Scientist: The target is a cupin domain-containing protein from Actinomycetes: MRTLALRGGARVAVVPAEWCDAFGVVIRGRVQLELRDSEPGPILGRGAGFWLRGTGVRALRNPGRRTAKVRVVTPGPARSPASRGTL

The starting antibody Fv, with heavy (HC) and light (LC) chains each numbered sequentially, is: VH: QVQLQQSGPRLVRPSQTLSLTCAISGDTSSFGVLYWSWIRQSPSRGLEWLGRTLPMSPVGNKYAVSVESRITVNPDTSRNQFTLQLNSVTPEDTALYYCARDKTTYSGSYYFGYWGQGTLVTVSS VL: QSALTQPASVSGSPGQSITISCTGTSSNDISGKAVHWYQQHPDKAPKVLLYEDSKRASGVSSRFSGSKSGNTASLTISGLQAEDQADYHCQSLDSSNNAVFGGGTKLTVL

A model of the two together, with the target as the first chain:
């Protein structure tokens, strides 16, 4: 389990190897999801959870000026919940 | 490209619950990370946004103040659908109901890029 | 009444230009907010024409243009054609970021 900090205006790419099966929860500030072709997605505030696999999300952005924080829960390297027909 | 197909009863009695379903077909890969809205239209009030859901994160749901005590919008991710429930309807809820897909803009605004076909719901005895 | 003010009707002849206004109210100031525009033909759902005041949606003719000055947004249709006869709606967000619409404008092409 990790905490990702995004300074104001920061953008963090969704790297499949790092985010496979990850679940995120916004614990401070707001985070905007960025979709395919740099299309802007929803802005998520504190308490919002999100799932990245198979959703088309390409990056997380902090649209605000204050640092945003996301709690990232990864299932671990031992097992992947593959075979759901995603992608 | 997506299509929004609406279904549900067209006649509802006063005091009952109006329930409509919007089914999404075509490119549904982003269903969970997009906002989905209900909008209604009547001669007396014009277009009126009712509320929206963000299926992946239900804390992101919002409702118009005028209906917030009576409305629920629920996603069903397994079926790529979302529903409108409006409780305790009166004849003033008679309207043409649309579902829509929201498009967020870089300014943080949003507009409605895709619309269902519309369902005329009459509330009367 | 409607959250944004539009004229109830406007008319023009083929080839002319017409402008439809959308003005914020005391409770719904739009001077710092994006305005979006929809076209609605009879018995059809609205279709987005412009977003963010002036950006055209995909497939929308360059005859449609938009601007905003202060608390008033404008939709201009140049080279008016018969198929432009429709209802036109403006939309923005209120102070709680809920979507609000204008009352709509019926455009008649004479």

Colleague: All the structures and binding outcomes here are computer predictions, not measurements.

Scientist: What happens with glycine in place of HC Ser57 and methionine in place of HC Tyr106?

Colleague: Predicted affinity falls sharply. In the parent sequence, HC Ser57 hydrogen-bonds to the backbone of target Gly49, while HC Tyr106 bonds to the backbone of target Ser38 and rests against Pro40. Neither replacement has a hydroxyl to make those bonds. That may explain the loss, but the variant cannot be placed reliably on the target, and both substitutions are dropped.

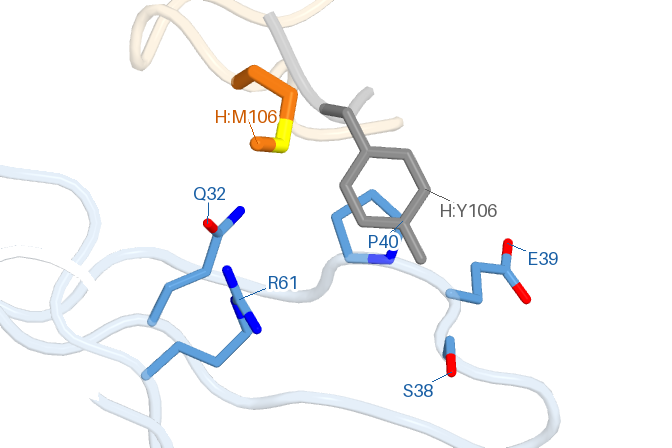
Methionine (orange) in place of HC Tyr106 (gray), with target residues including Ser38 and Pro40 in blue. Each close-up shows one of several predicted models, with close polar atoms joined by dashes; a bond that most other predictions lack is treated as absent in the text.

Scientist: What about valine in place of HC Leu34 and leucine in place of HC Met56?

Colleague: The pair is predicted to strengthen binding greatly, and this becomes the parent sequence. HC Leu56 lies against target Phe50 and Trp51, as methionine does, and HC Val34 grazes target Pro42 as well as Leu35. HC Arg101 takes over from HC Lys103 in pairing with target Glu39, and HC Ser30 loses its hydrogen bond to the target's Thr55 backbone. Shorter side chains may fit this hydrophobic surface better, though neither substitution can be credited alone.

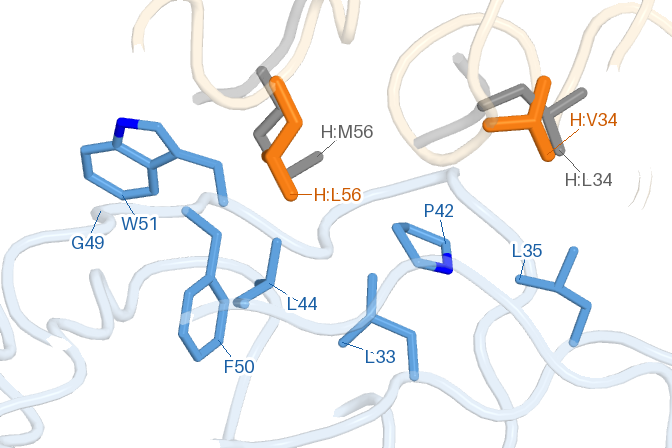
Leucine in place of HC Met56 and valine in place of HC Leu34, with target Leu35, Pro42, Phe50 and Trp51.

Scientist: And methionine in place of both HC Tyr35 and HC Thr105?

Colleague: Predicted affinity falls steeply, so the parent sequence stays. There, HC Tyr35 sits against target Pro42, while HC Thr105 only brushes target Gln32 and Pro40. Aromatic rings stack well on proline, so losing the tyrosine is a plausible cause, but there is no dependable model of this complex to check.

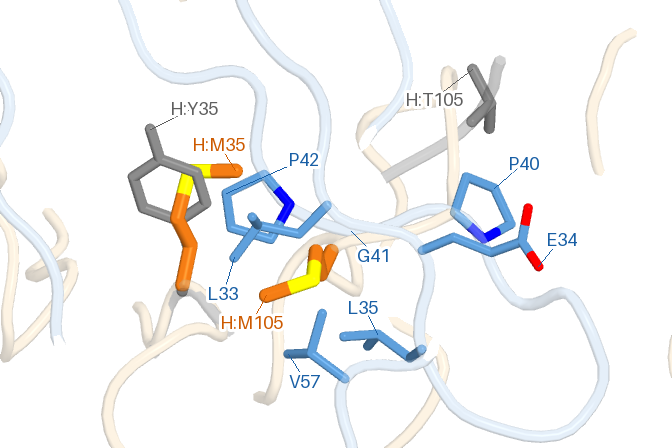
Methionine in place of HC Tyr35 and HC Thr105, overlaid on the parent's pose, with target Pro40, Gly41 and Pro42.

Scientist: How does a variant fare with glutamine in place of HC Ser30, tryptophan in place of HC Val33 and phenylalanine in place of HC Val34?

Colleague: It is predicted to weaken binding and is set aside. These larger CDR-H1 residues do touch more of the target. Glutamine bonds to the Arg36 backbone, and phenylalanine meets Leu35 and Glu39. Tryptophan keeps valine's contacts with target Leu33, Leu35, Thr55 and Val57, hydrogen-bonds to Thr55, and reaches Pro42, Leu44 and Phe50. However, HC Leu56 loses target Phe50 and Trp51, which suggests that bulk in CDR-H1 crowds out CDR-H2.

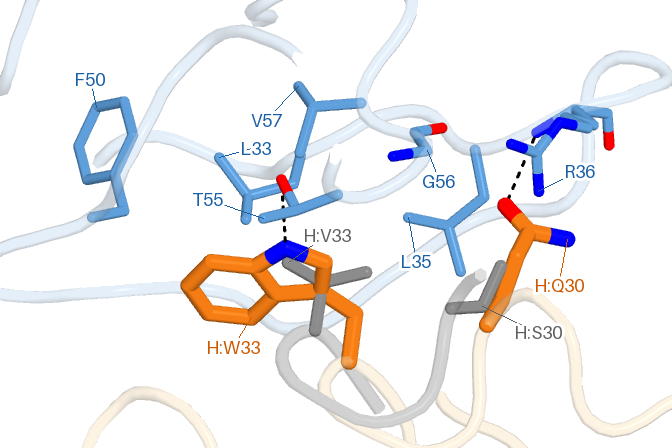
Tryptophan in place of HC Val33 and glutamine in place of HC Ser30, with target Leu33, Leu35, Arg36, Phe50 and Thr55.

Scientist: What does lysine in place of HC Asp27 do?

Colleague: Predicted affinity falls. The CDR-H1 aspartate forms a salt bridge with target Arg36, whereas lysine, positive like the arginine, finds no lasting partner. With only one substitution involved, the lost charge pair is the likely cause, and aspartate stays.

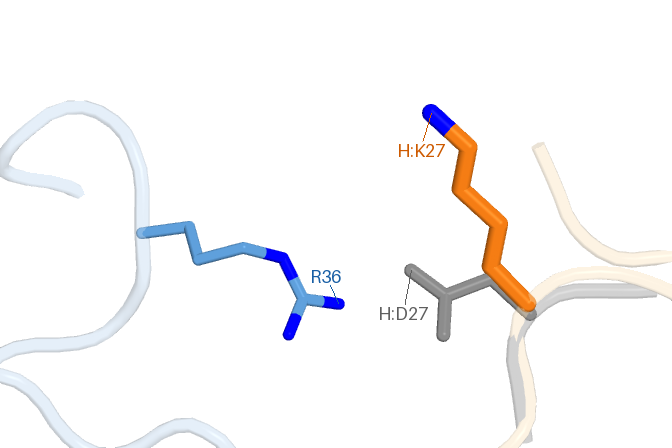
Lysine in place of HC Asp27, with target Arg36.

Scientist: How about tryptophan in place of HC Leu54 and leucine in place of HC Tyr106?

Colleague: They are predicted to weaken binding severely, and neither is kept. In the parent sequence, HC Leu54 touches target Pro42, and HC Tyr106 lies against target Pro40 and Arg61 while bonding to the Ser38 backbone. Tryptophan may be too large, and leucine cannot supply that bond, but the variant's placement is too uncertain to tell.

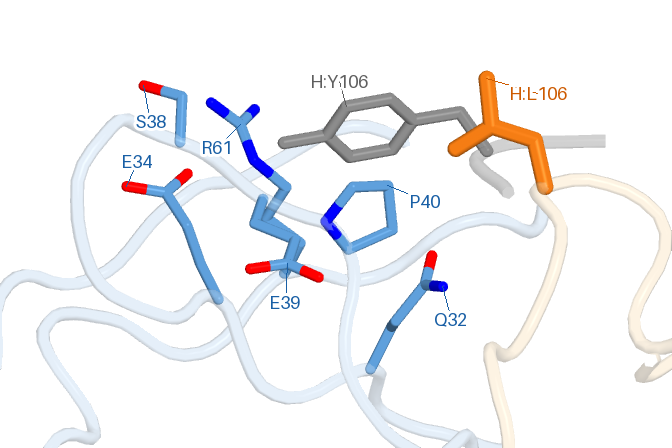
Leucine in place of HC Tyr106, with target Ser38, Pro40 and Arg61.

Scientist: And alanine in place of HC Val33?

Colleague: Predicted affinity rises sharply, and alanine joins the parent sequence. Valine presses on target Leu33, Leu35, Thr55 and Val57, which alanine only skims. Meanwhile HC Leu56 gains target Leu33 and Thr55, and trades its packing against Trp51 for a backbone-to-backbone hydrogen bond with it. The small side chain seems to let CDR-H2 settle in, outweighing the loss of the salt bridge between HC Arg101 and target Glu39.

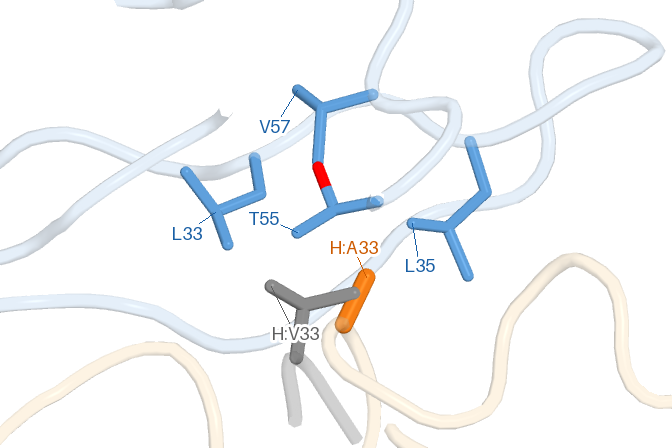
Alanine in place of HC Val33, with target Leu33, Leu35, Thr55 and Val57.

Scientist: What comes of asparagine in place of HC Ser30 and isoleucine in place of HC Leu56?

Colleague: There is a large fall in predicted affinity, so both are dropped. Asparagine exchanges serine's faint touch on target Thr55 for contact with Leu35. Isoleucine lies on target Phe50 and Trp51 but lacks leucine's contacts with Leu33 and Thr55 and its backbone bond to Trp51. HC Pro58 also leaves target Phe23. Isoleucine branches closer to the backbone and may unseat the loop, although asparagine could contribute.

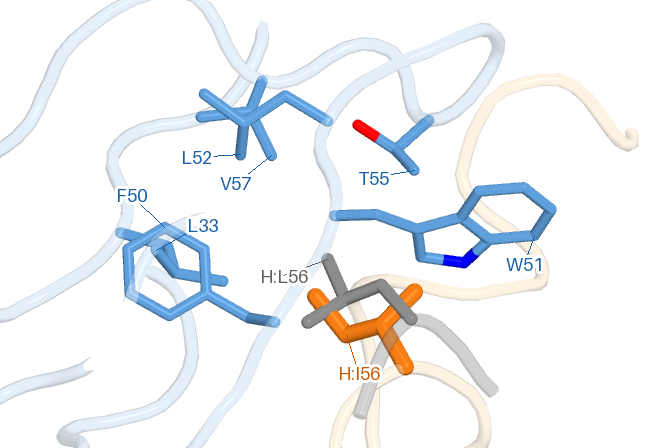
Isoleucine in place of HC Leu56, with target Leu33, Phe50, Trp51 and Thr55.

Scientist: What about valine in place of HC Leu56, with leucine in place of HC Val59?

Colleague: This is predicted to weaken binding, leaving the parent sequence unchanged. HC Val56 keeps the backbone bond to target Trp51 and the contact with Thr55, but loses Leu33 and Phe50, perhaps because it is shorter. HC Leu59 gives up a light touch on target Gly47 to Gly49, and HC Pro58 again loses target Phe23.

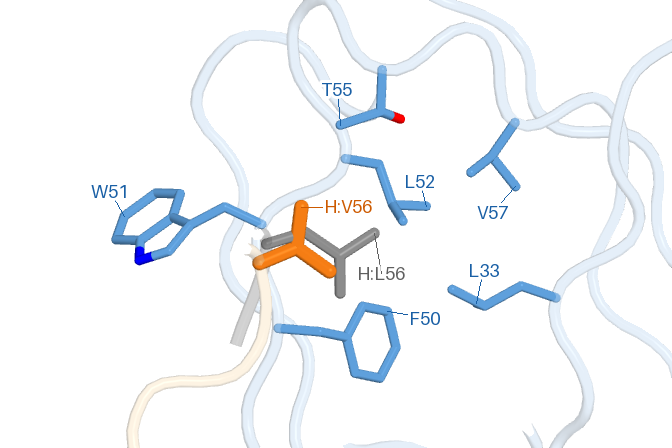
Valine in place of HC Leu56, with target Leu33, Phe50, Trp51 and Thr55.

Scientist: And threonine in place of HC Ser30?

Colleague: Predicted affinity is essentially unchanged. Either residue only grazes target Thr55, so the added methyl group appears to have little to do. Serine stays.

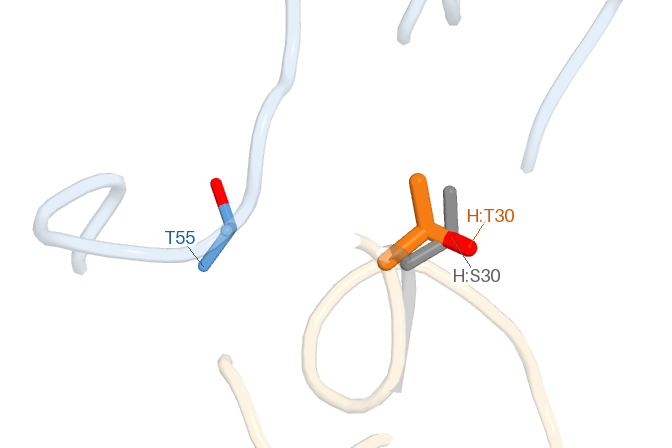
Threonine in place of HC Ser30, with target Thr55.

Scientist: What happens with isoleucine in place of HC Leu56, tyrosine in place of LC Lys33 and proline in place of LC Ala57?

Colleague: Predicted affinity falls, and none is carried forward. Neither LC position engages the target consistently, before or after. HC Ile56 retains target Phe50 and the Trp51 backbone bond, but again misses Leu33 and Thr55. That is the likelier cause, though indirect LC effects remain possible.

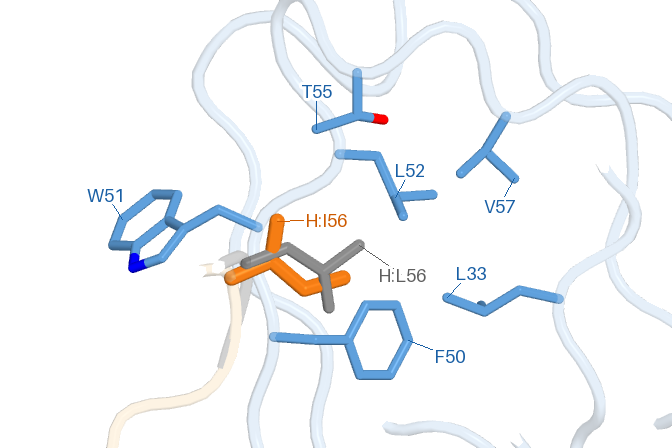
Isoleucine in place of HC Leu56, with target Leu33, Phe50, Trp51 and Thr55.

Scientist: How about valine in place of HC Tyr35, isoleucine in place of HC Leu54 and phenylalanine in place of HC Leu56?

Colleague: Together they are predicted to weaken binding greatly, so the parent sequence stands. Its HC Tyr35 and HC Leu54 both contact target Pro42, and HC Leu56 fits among target Leu33, Phe50 and Thr55. Reshaping them all may spoil the hydrophobic fit, but no trustworthy bound structure emerges to show how.

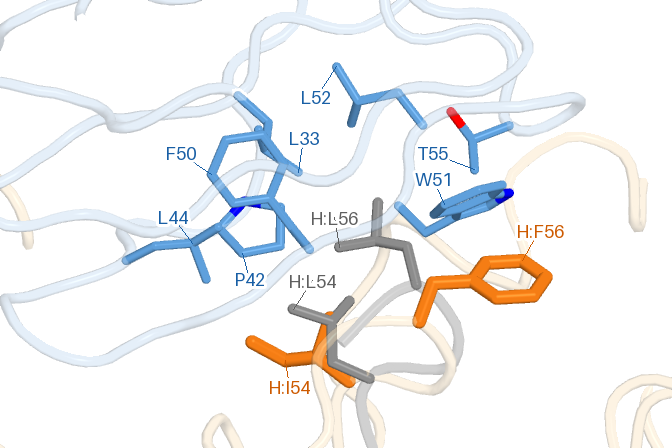
Phenylalanine in place of HC Leu56 and isoleucine in place of HC Leu54, with target Leu33, Pro42, Phe50 and Thr55.

Scientist: And aspartate in place of HC Gly32, with isoleucine in place of HC Leu56?

Colleague: Predicted affinity falls a long way, and both are discarded. Aspartate, like glycine, only brushes target Thr55. Isoleucine contacts target Phe50, Trp51 and Leu52, losing Leu33, Thr55 and the backbone bond. HC Pro58 leaves target Phe23, HC Arg101 replaces HC Lys103 at target Glu39, and HC Thr105 gains a backbone hydrogen bond to target Gln32. Poorer seating of CDR-H2 again seems likely, and losing glycine's flexibility may add to it.

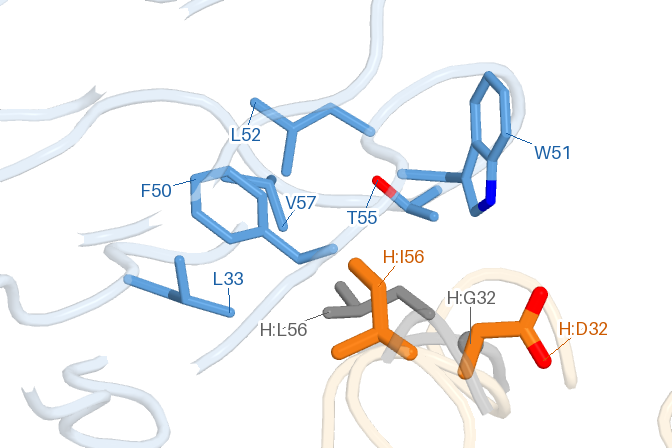
Isoleucine in place of HC Leu56 and aspartate in place of HC Gly32, with target Phe50, Trp51, Leu52 and Thr55.

Scientist: What about tyrosine in place of HC Pro58, lysine in place of HC Val59 and tyrosine in place of HC Gly108?

Colleague: Predicted affinity rises, and all three enter the parent sequence. HC Tyr58 keeps proline's contact with target Phe23 and also meets Gly49, forming a backbone-to-backbone hydrogen bond, possibly through the amide hydrogen that proline lacks. In CDR-H3, where glycine hardly reaches target Ile43, HC Tyr108 covers Ile43 and Pro63 and bonds to the Pro63 backbone. HC Lys59 makes no stable contact, and HC Leu56 loses target Phe50. The tyrosines probably supply the gain, but their shares cannot be separated.

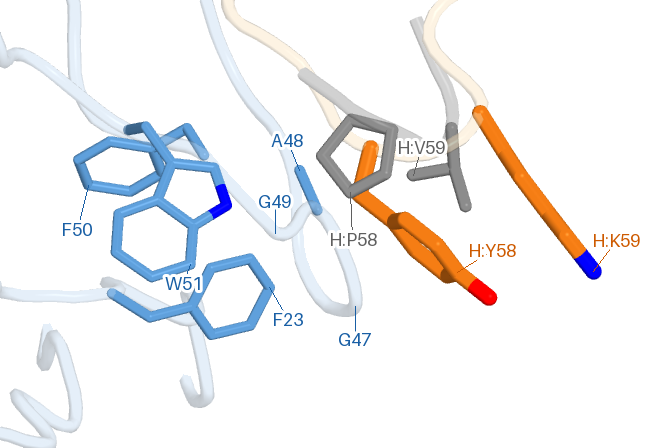
Tyrosine in place of HC Pro58 and lysine in place of HC Val59, with target Phe23, Gly47, Ala48 and Gly49.

Scientist: What does threonine in place of HC Ser30 do in this parent sequence?

Colleague: Predicted affinity holds about level, and serine is retained. Both residues again make only glancing contact with target Thr55.

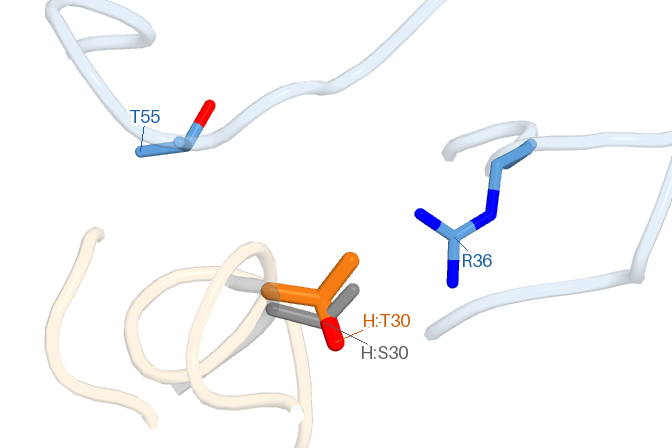
Threonine in place of HC Ser30, with target Arg36 and Thr55.

Scientist: Which variant ranks highest overall?

Colleague: The one with HC Ala33, Val34, Leu56, Tyr58, Lys59 and Tyr108, and an unchanged LC. Its interface is confidently modelled, and its predicted affinity is far above that of the start: VH: QVQLQQSGPRLVRPSQTLSLTCAISGDTSSFGAVYWSWIRQSPSRGLEWLGRTLPLSYKGNKYAVSVESRITVNPDTSRNQFTLQLNSVTPEDTALYYCARDKTTYSYSYYFGYWGQGTLVTVSS VL: QSALTQPASVSGSPGQSITISCTGTSSNDISGKAVHWYQQHPDKAPKVLLYEDSKRASGVSSRFSGSKSGNTASLTISGLQAEDQADYHCQSLDSSNNAVFGGGTKLTVL

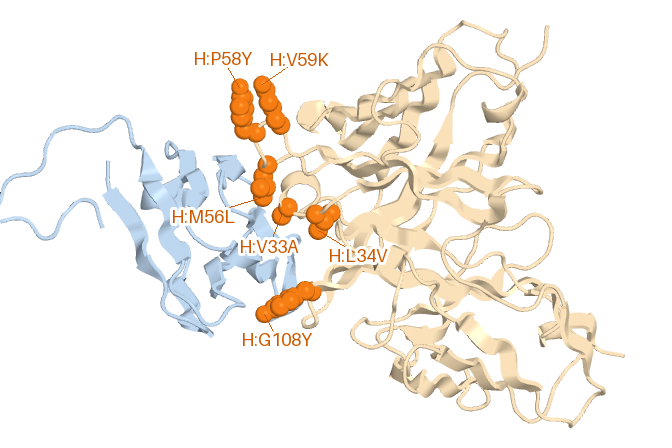
The whole final complex, with the target pale blue, the binder pale orange and side chains that differ from the start as orange spheres.

Scientist: So what does this target want from a binder?

Colleague: The predictions favor an interface carried by the HC, with leucine at HC 56 against target Leu33 and Thr55, and a small residue at HC 33, apparently to leave it room. HC Leu56, Ser57 and Tyr58 hydrogen-bond to the target backbone at Trp51 and Gly49. Tyrosines at HC 35, 106 and 108 cover target Pro42, Pro40 and Pro63 respectively, supported by HC Leu54 on Pro42 and HC Thr104 on Gly41. Polar partners complete the site: HC Asp27 and Ser29 for target Arg36, and HC Lys103 for target Glu39.

Serine and threonine serve about equally at HC 30. The predictions disfavor lysine at HC 27. From combined substitutions, they also argue against bulk at HC 33 and 34, isoleucine or valine at HC 56, and removing HC Tyr35 or Tyr106. A side chain that touches more of the target can still lower predicted affinity if it costs a neighboring loop its fit.